Substitutions in a nanobody against a DUF2642 protein

The target was a DUF2642 domain-containing protein from Bacillaceae.

Target sequence: MTKEIKIDNKKGGKKMNYDLFIVLSGLLGRTVTVSTDFAPVTGILSSIQFDYIVINEAAGTVVFVPTLAINSVREPI

Starting nanobody (VHH) sequence: QLQLQESGPGLVKPSETLSLTCTVSGGSVLSGNYYSSWIRQPPGKGLEWIGHIDNDEITLYNPSLKNRVTISVDTSKNQFSLKLSSVTAADTAVYYCARLLVGARKVTSRGQGTLVTVSS

The two are predicted to dock like this:
Amino acid sequence: MTKEIKIDNKKGGKKMNYDLFIVLSGLLGRTVTVSTDFAPVTGILSSIQFDYIVINEAAGTVVFVPTLAINSVREPI
Amino acid sequence: QLQLQESGPGLVKPSETLSLTCTVSGGSVLSGNYYSSWIRQPPGKGLEWIGHIDNDEITLYNPSLKNRVTISVDTSKNQFSLKLSSVTAADTAVYYCARLLVGARKVTSRGQGTLVTVSS
Repeated sequence: MTKEIKIDNKKGGKKMNYDLFIVLSGLLGRTVTVSTDFAPVTGILSSIQFDYIVINEAAGTVVFVPTLAINSVREPI
Repeated sequence: QLQLQESGPGLVKPSETLSLTCTVSGGSVLSGNYYSSWIRQPPGKGLEWIGHIDNDEITLYNPSLKNRVTISVDTSKNQFSLKLSSVTAADTAVYYCARLLVGARKVTSRGQGTLVTVSS
């Protein structure tokens, strides 16, 4: 069972959406799927920074996803 | 075979400038598909993106560090460099040079890493 939380990034330039920050904070250390402007990224959410997050993919690849590029966040399981 | 190797001092005093060089072999330091990038991992913490330089030599830096970071390239030596000014103990970390995919910022290769300790 997964929930997808859609992120409205149309507001105010570079501001972190409070809903995005709250959602990500509760998912730290867990596997997430993040829809982005580029490609979806699935892996362990290992860090939350002001302007990017760090996702460790299962193959060991690290992705530094800009927060403004995030369109949705869900937990695949 | 593309390889990246960090070099530089492992000990830096507070308030001084941390300086590292990445030597790239088996490929060009500048490529249109990749960012030549610096990342770090402080003890007990996750990886932190420091910044990168692209094929047009345009730099982008982590805003939390931006006033202290300089990334430069020397194409004749196939090297790129990091300078981080005004260091404190919070800058102690394992530093990696890395090749990140343009756009997605996905790490496709990185060096072995070098520990830099900021201490008196």

All structures and binding outcomes here were computed, and none was checked by experiment.

For the first mutant, Arg105Lys (numbered sequentially along the chain), predicted binding deteriorated sharply. In the binder's CDR3 loop, Arg105 had formed a backbone-to-backbone hydrogen bond with target Phe64 and rested against both Phe64 and Pro66. With lysine, the binder could not be placed reliably on the target. Lysine kept the positive charge, so arginine's longer reach or flat guanidinium group probably mattered.

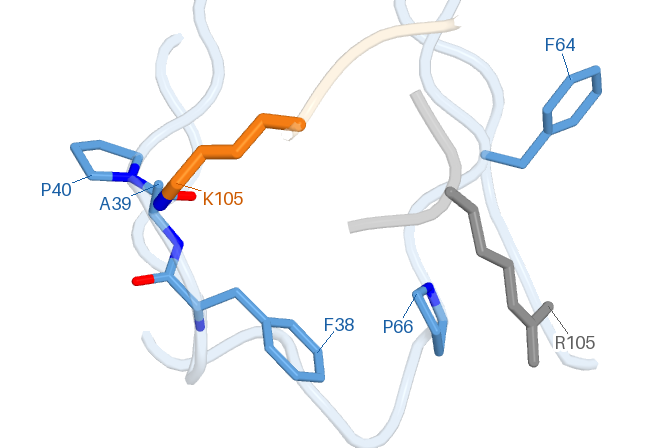
Arg105Lys overlaid on the parent's pose, with the old side chain in gray, the new one in orange, and target Phe38, Ala39, Pro40, Phe64 and Pro66 in blue. Dashes in these pictures mark polar contacts in a single prediction; the text follows the consensus of the predictions, so the two can differ.

Relative to the parent sequence, meaning the best design so far, Gly103Phe was predicted to make a much poorer binder. Gly103 in CDR3 had only grazed target Phe38. Two aromatic rings can pair well, but this mutant had no dependable binding position, perhaps because the loop needed glycine's small size or backbone freedom.

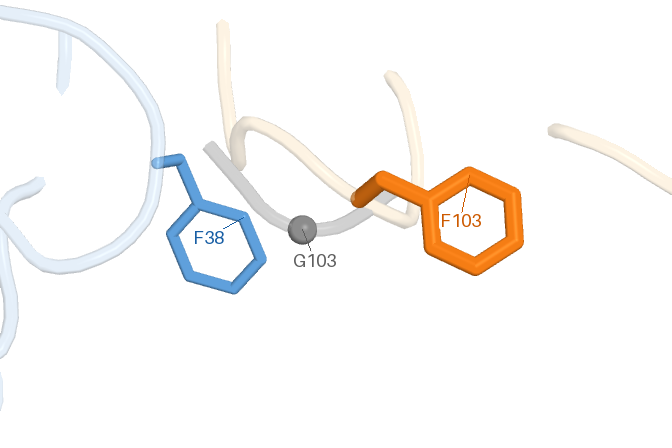
Gly103Phe beside target Phe38.

Compared with the parent sequence, the binder carrying Lys106Thr showed a large loss of predicted affinity. Lys106 in CDR3 had made a salt bridge with target Glu57 while lying against Thr61 and Val63. Threonine is short and uncharged, so it could not replace that bridge, a likely reason why no convincing complex emerged.

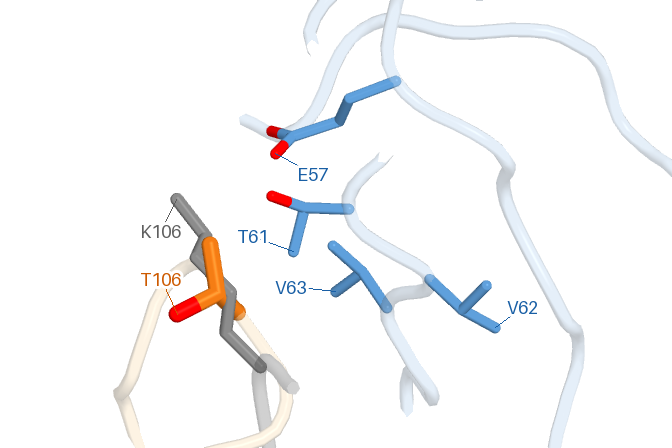
Lys106Thr with target Glu57, Thr61, Val62 and Val63.

Judged against the parent sequence, the Gly103Glu mutant's modelled hold on the target was far looser. Glycine's faint contact with target Phe38 gave way to an uncertain placement of the whole binder. Glutamate and phenylalanine differ greatly in chemistry, which suggested that the trouble lay in adding a sizeable side chain here.

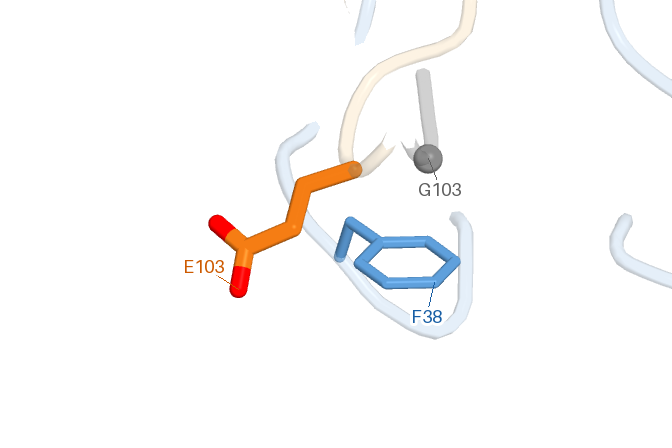
Gly103Glu beside target Phe38.

For the Val107Glu mutant, computed binding worsened greatly. Val107 in CDR3 had shared a backbone hydrogen bond with target Val62 and nestled against Val62 and Phe64, both on a target strand. The mutant had no well-defined bound arrangement. Burying a carboxylate against these nonpolar residues would probably have meant stripping away its water with little in return.

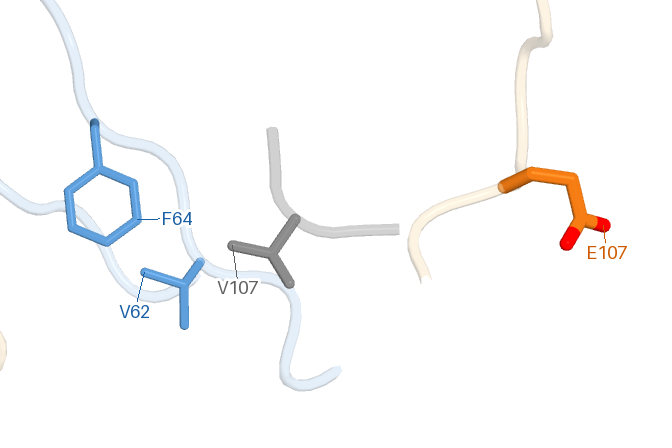
Val107Glu overlaid on the parent's pose, with target Val62 and Phe64.

Arg105Ser made the nanobody a much poorer predicted binder than the parent sequence. Serine could in principle have kept the backbone bond to target Phe64, but was probably too short to cover Phe64 and Pro66 as arginine had. Where the mutant sat on the target remained unclear.

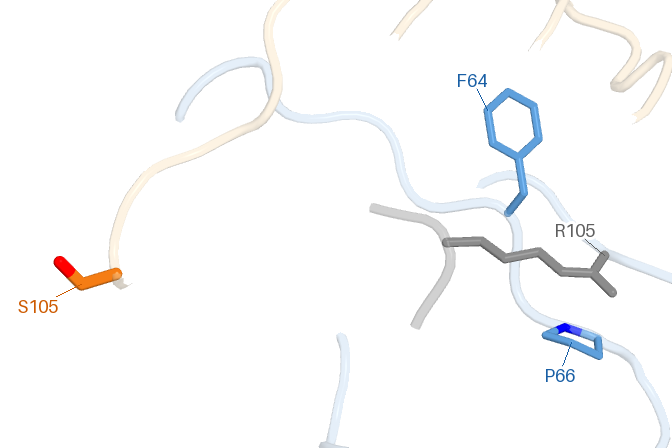
Arg105Ser overlaid on the parent's pose, with target Phe64 and Pro66.

The binder carrying Arg105Tyr showed a loss of predicted affinity against the parent sequence, though a milder one than with lysine or serine. A flat ring might have partly imitated arginine against target Phe64 and Pro66. The modelled complex was too uncertain, however, for its contacts to explain the smaller setback.

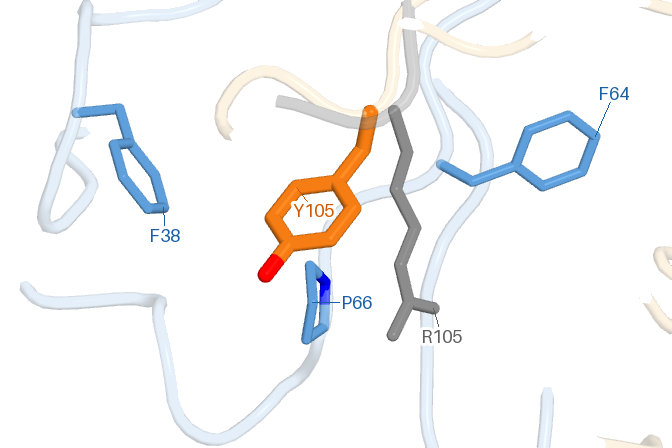
Arg105Tyr with target Phe38, Phe64 and Pro66.

The Leu100Lys mutant's expected grip was far looser than that of the parent sequence. Leu100 in CDR3 had leaned on target Phe64, as had the binder's framework residues Ile39, Leu47 and Trp49. Lysine brought a charge into this hydrophobic cluster, which may be why no reliable binding mode was found.

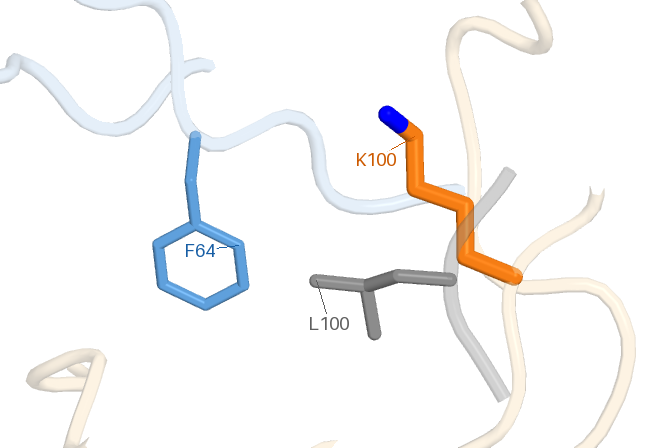
Leu100Lys overlaid on the parent's pose, with target Phe64.

For Arg105Ile, predicted binding fell far below that of the parent sequence. Arginine's contacts with target Phe64 and Pro66 had no trustworthy counterpart in the mutant. Although both partners were nonpolar, a hydrophobic side chain was apparently not enough, and isoleucine's short, branched shape may have fitted them badly.

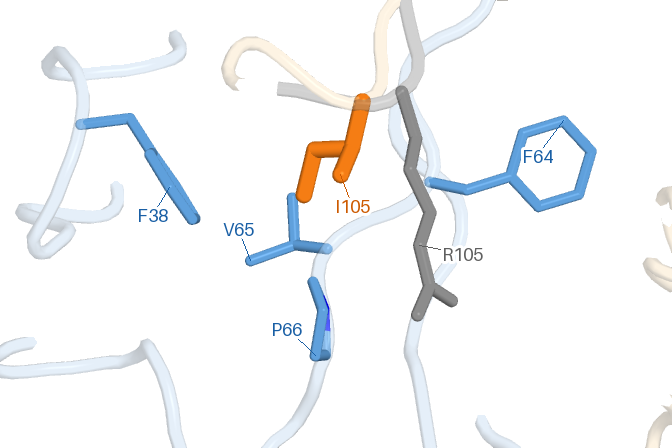
Arg105Ile with target Phe38, Phe64, Val65 and Pro66.

Relative to the parent sequence, Lys106Arg was predicted to make a better binder. Like lysine, arginine formed a salt bridge with target Glu57 and lay against Thr61 and Val63, so the contacts alone did not explain the gain. Its broader charged group may have met the carboxylate with more favorable geometry. The substitution became part of the parent sequence.

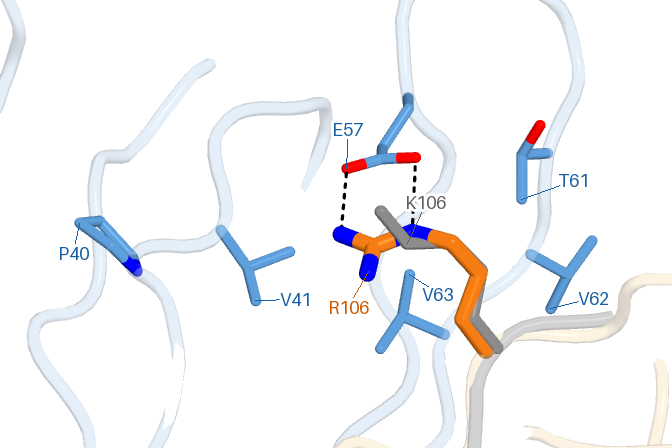
Lys106Arg with target Pro40, Val41, Glu57, Thr61, Val62 and Val63.

Compared with this new parent sequence, the binder carrying Arg105Met showed a large drop in computed affinity. Methionine preserved both the backbone bond and the packing with target Phe64, but lost Pro66. Elsewhere, binder Leu47 lost its contact with target Phe64. A long, flexible side chain thus seemed to do only part of arginine's job, with effects that reached the framework.

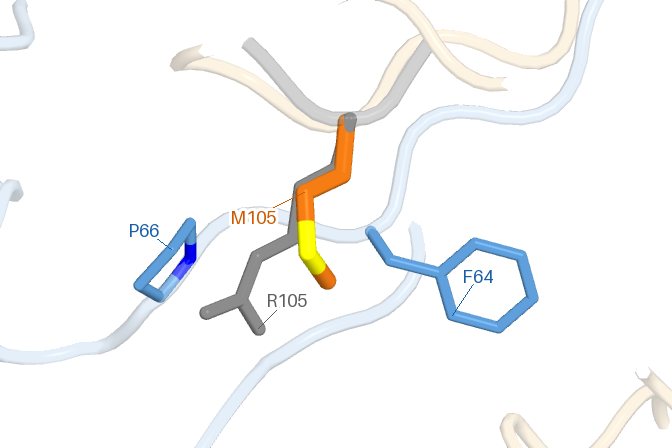
Arg105Met with target Phe64 and Pro66.

Judged against the parent sequence, the Arg105His mutant's predicted hold was much weaker. Where arginine had spanned target Phe64 and Pro66, histidine left the binder without a settled position. Its ring is flat and contains nitrogen, but it probably lacked the necessary reach, and it is mostly uncharged at neutral pH.

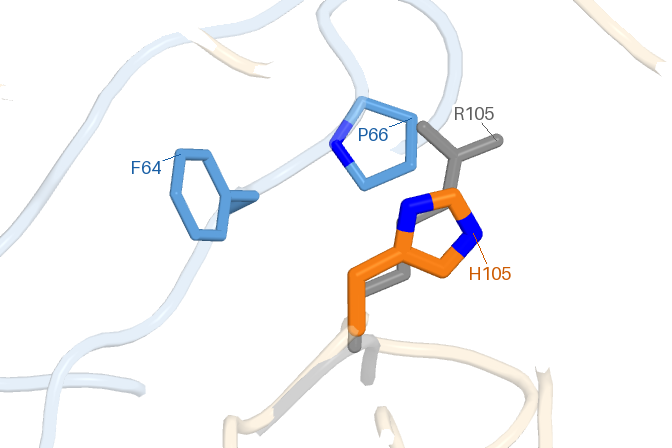
Arg105His with target Phe64 and Pro66.

For Arg105Lys, now tested in the parent sequence containing Arg106, modelled binding again deteriorated steeply. No credible complex replaced the one in which Arg105 had engaged target Phe64 and Pro66. The neighboring arginine apparently could not compensate for even this conservative substitution.

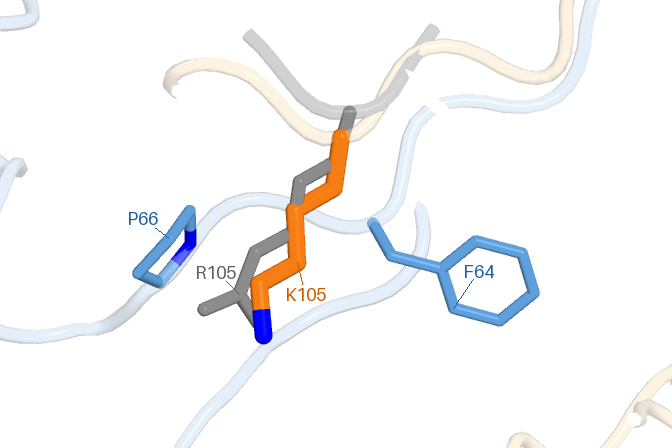
Arg105Lys with target Phe64 and Pro66.

Leu100Phe was predicted to make a far poorer binder than the parent sequence. In this parent, Leu100 only brushed target Phe64, yet a larger side chain left the binder's placement in doubt. The rigid ring may have crowded the cluster around Phe64. Together with the lysine result, this suggested that both shape and nonpolar character counted at position 100.

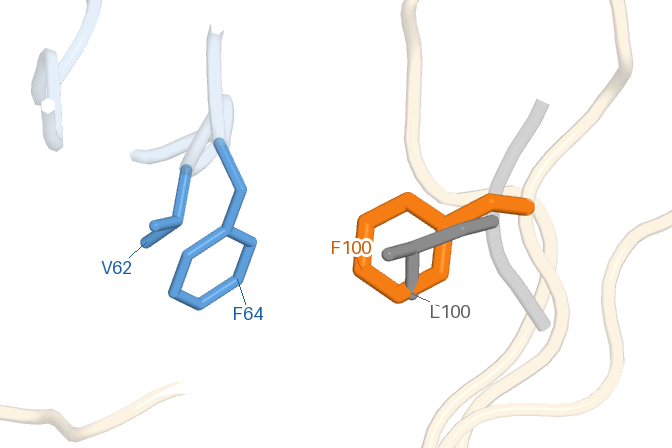
Leu100Phe overlaid on the parent's pose, with target Val62 and Phe64.

Next to the parent sequence, the binder carrying Arg105Gly showed a large loss of expected affinity. Glycine retained the backbone hydrogen bond with target Phe64, while the packing against Phe64 and Pro66 disappeared. This separated the residue's two roles and implied that the backbone bond was insufficient without arginine's side chain, although added loop flexibility may also have contributed.

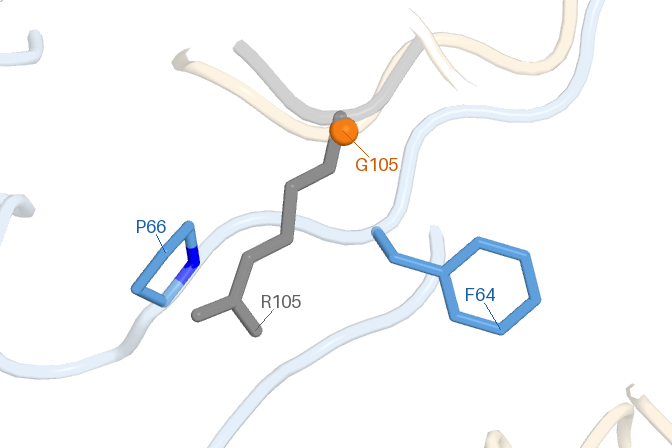
Arg105Gly with target Phe64 and Pro66.

The Leu60Lys mutant's predicted hold on the target was firmer than that of the parent sequence. Leu60 in CDR2 had made no consistent contact with the target, whereas lysine formed a salt bridge with Asp51 in a target loop. The gain plausibly came from this new charge pair, near where binder Pro63 already touched Asp51. Lys60 was carried forward alongside Arg106.

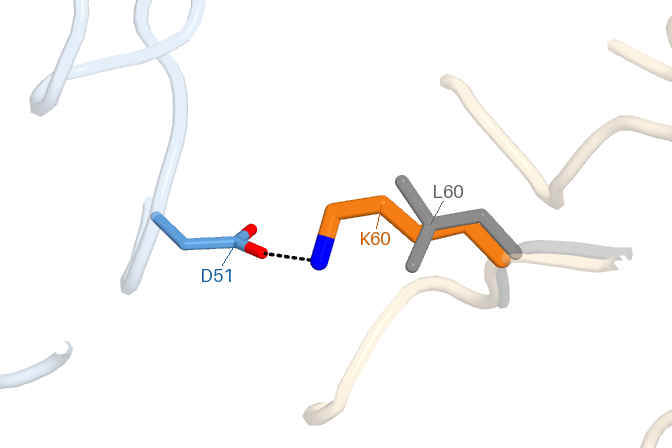
Leu60Lys beside target Asp51.

For the Ala104Val mutant, predicted binding improved over the updated parent sequence. Ala104 in CDR3 had only skimmed target Phe38, Val63, Phe64, Val65 and Pro66. Valine sat snugly against target Thr36, Phe38, Val41 and Val63, and its extra methyl groups probably filled a largely hydrophobic recess that alanine had left open. Val104 joined the parent sequence.

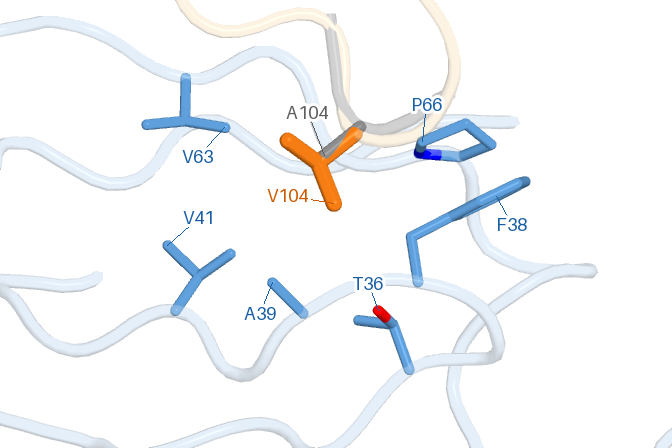
Ala104Val with target Thr36, Phe38, Ala39, Val41, Val63 and Pro66.

Relative to that parent sequence, Thr59Pro gave a roughly equivalent predicted binder. Neither threonine nor proline at this CDR2 position made lasting contact with the target, and the loop seemed to tolerate proline's restricted backbone. The parent sequence kept Thr59.

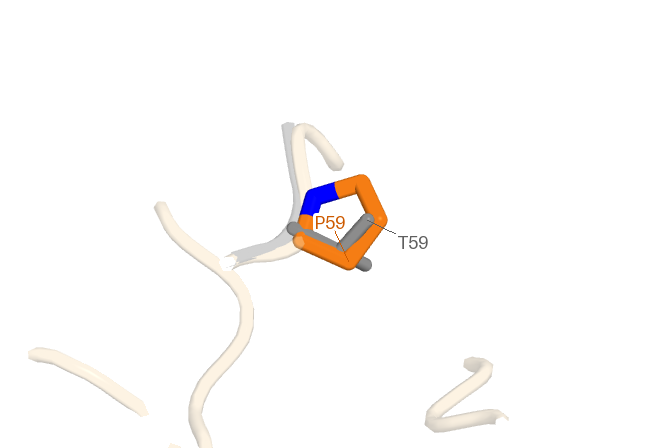
Thr59Pro, with no target residue near enough to be drawn.

In comparison to the parent sequence, the binder carrying Gly103Lys showed a large loss of modelled affinity. Glycine had lightly touched target Phe38 and Pro66. Lysine pressed against Phe38, but the adjacent binder residue Val104 lost its packing with target Phe38, Val41 and Val63. The added side chain appeared to gain its contact by displacing its neighbor, consistent with a need for glycine here, and it was not retained.

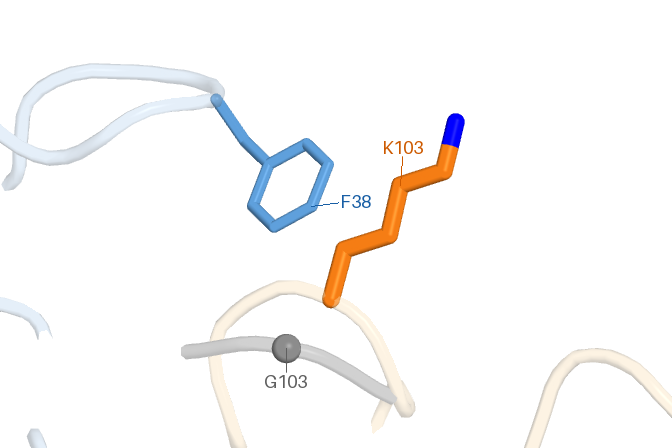
Gly103Lys beside target Phe38.

The best design overall was Leu60Lys/Ala104Val/Lys106Arg. It was predicted to bind far better than the starting nanobody, and its interface was modelled with confidence.

Final sequence: QLQLQESGPGLVKPSETLSLTCTVSGGSVLSGNYYSSWIRQPPGKGLEWIGHIDNDEITKYNPSLKNRVTISVDTSKNQFSLKLSSVTAADTAVYYCARLLVGVRRVTSRGQGTLVTVSS

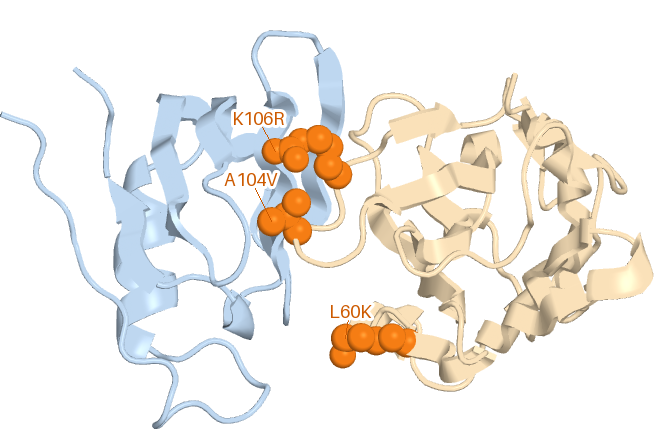
The final complex, with the target in pale blue, the binder in pale orange, and the side chains of Leu60Lys/Ala104Val/Lys106Arg as orange spheres.

Taken together, the predictions favored a binder that laid CDR3 along the target strand from Thr61 to Pro66, with backbone hydrogen bonds from binder Arg105 to target Phe64 and from binder Val107 to target Val62. At position 105 they favored arginine over every replacement tried, probably for its long, flat-ended shape against target Phe64 and Pro66. Position 106 called for a long, positive side chain facing target Glu57, preferably arginine. Valine suited both position 104, against target Thr36, Phe38, Val41 and Val63, and position 107, against target Val62 and Phe64.

Around that core, the favored design surrounded target Phe64 with the binder's hydrophobic Ile39, Leu47, Trp49 and Leu100, and paired binder Lys60 with target Asp51. Binder Trp49 and Asn62 also hydrogen bonded to target Tyr52, and binder Pro63 rested on target Phe50 and Asp51, although these framework positions were never varied. The predictions argued against replacing binder Arg105, putting a short, neutral residue at 106, introducing charge at 100 or 107, placing an aromatic ring at 100, or giving Gly103 a large side chain.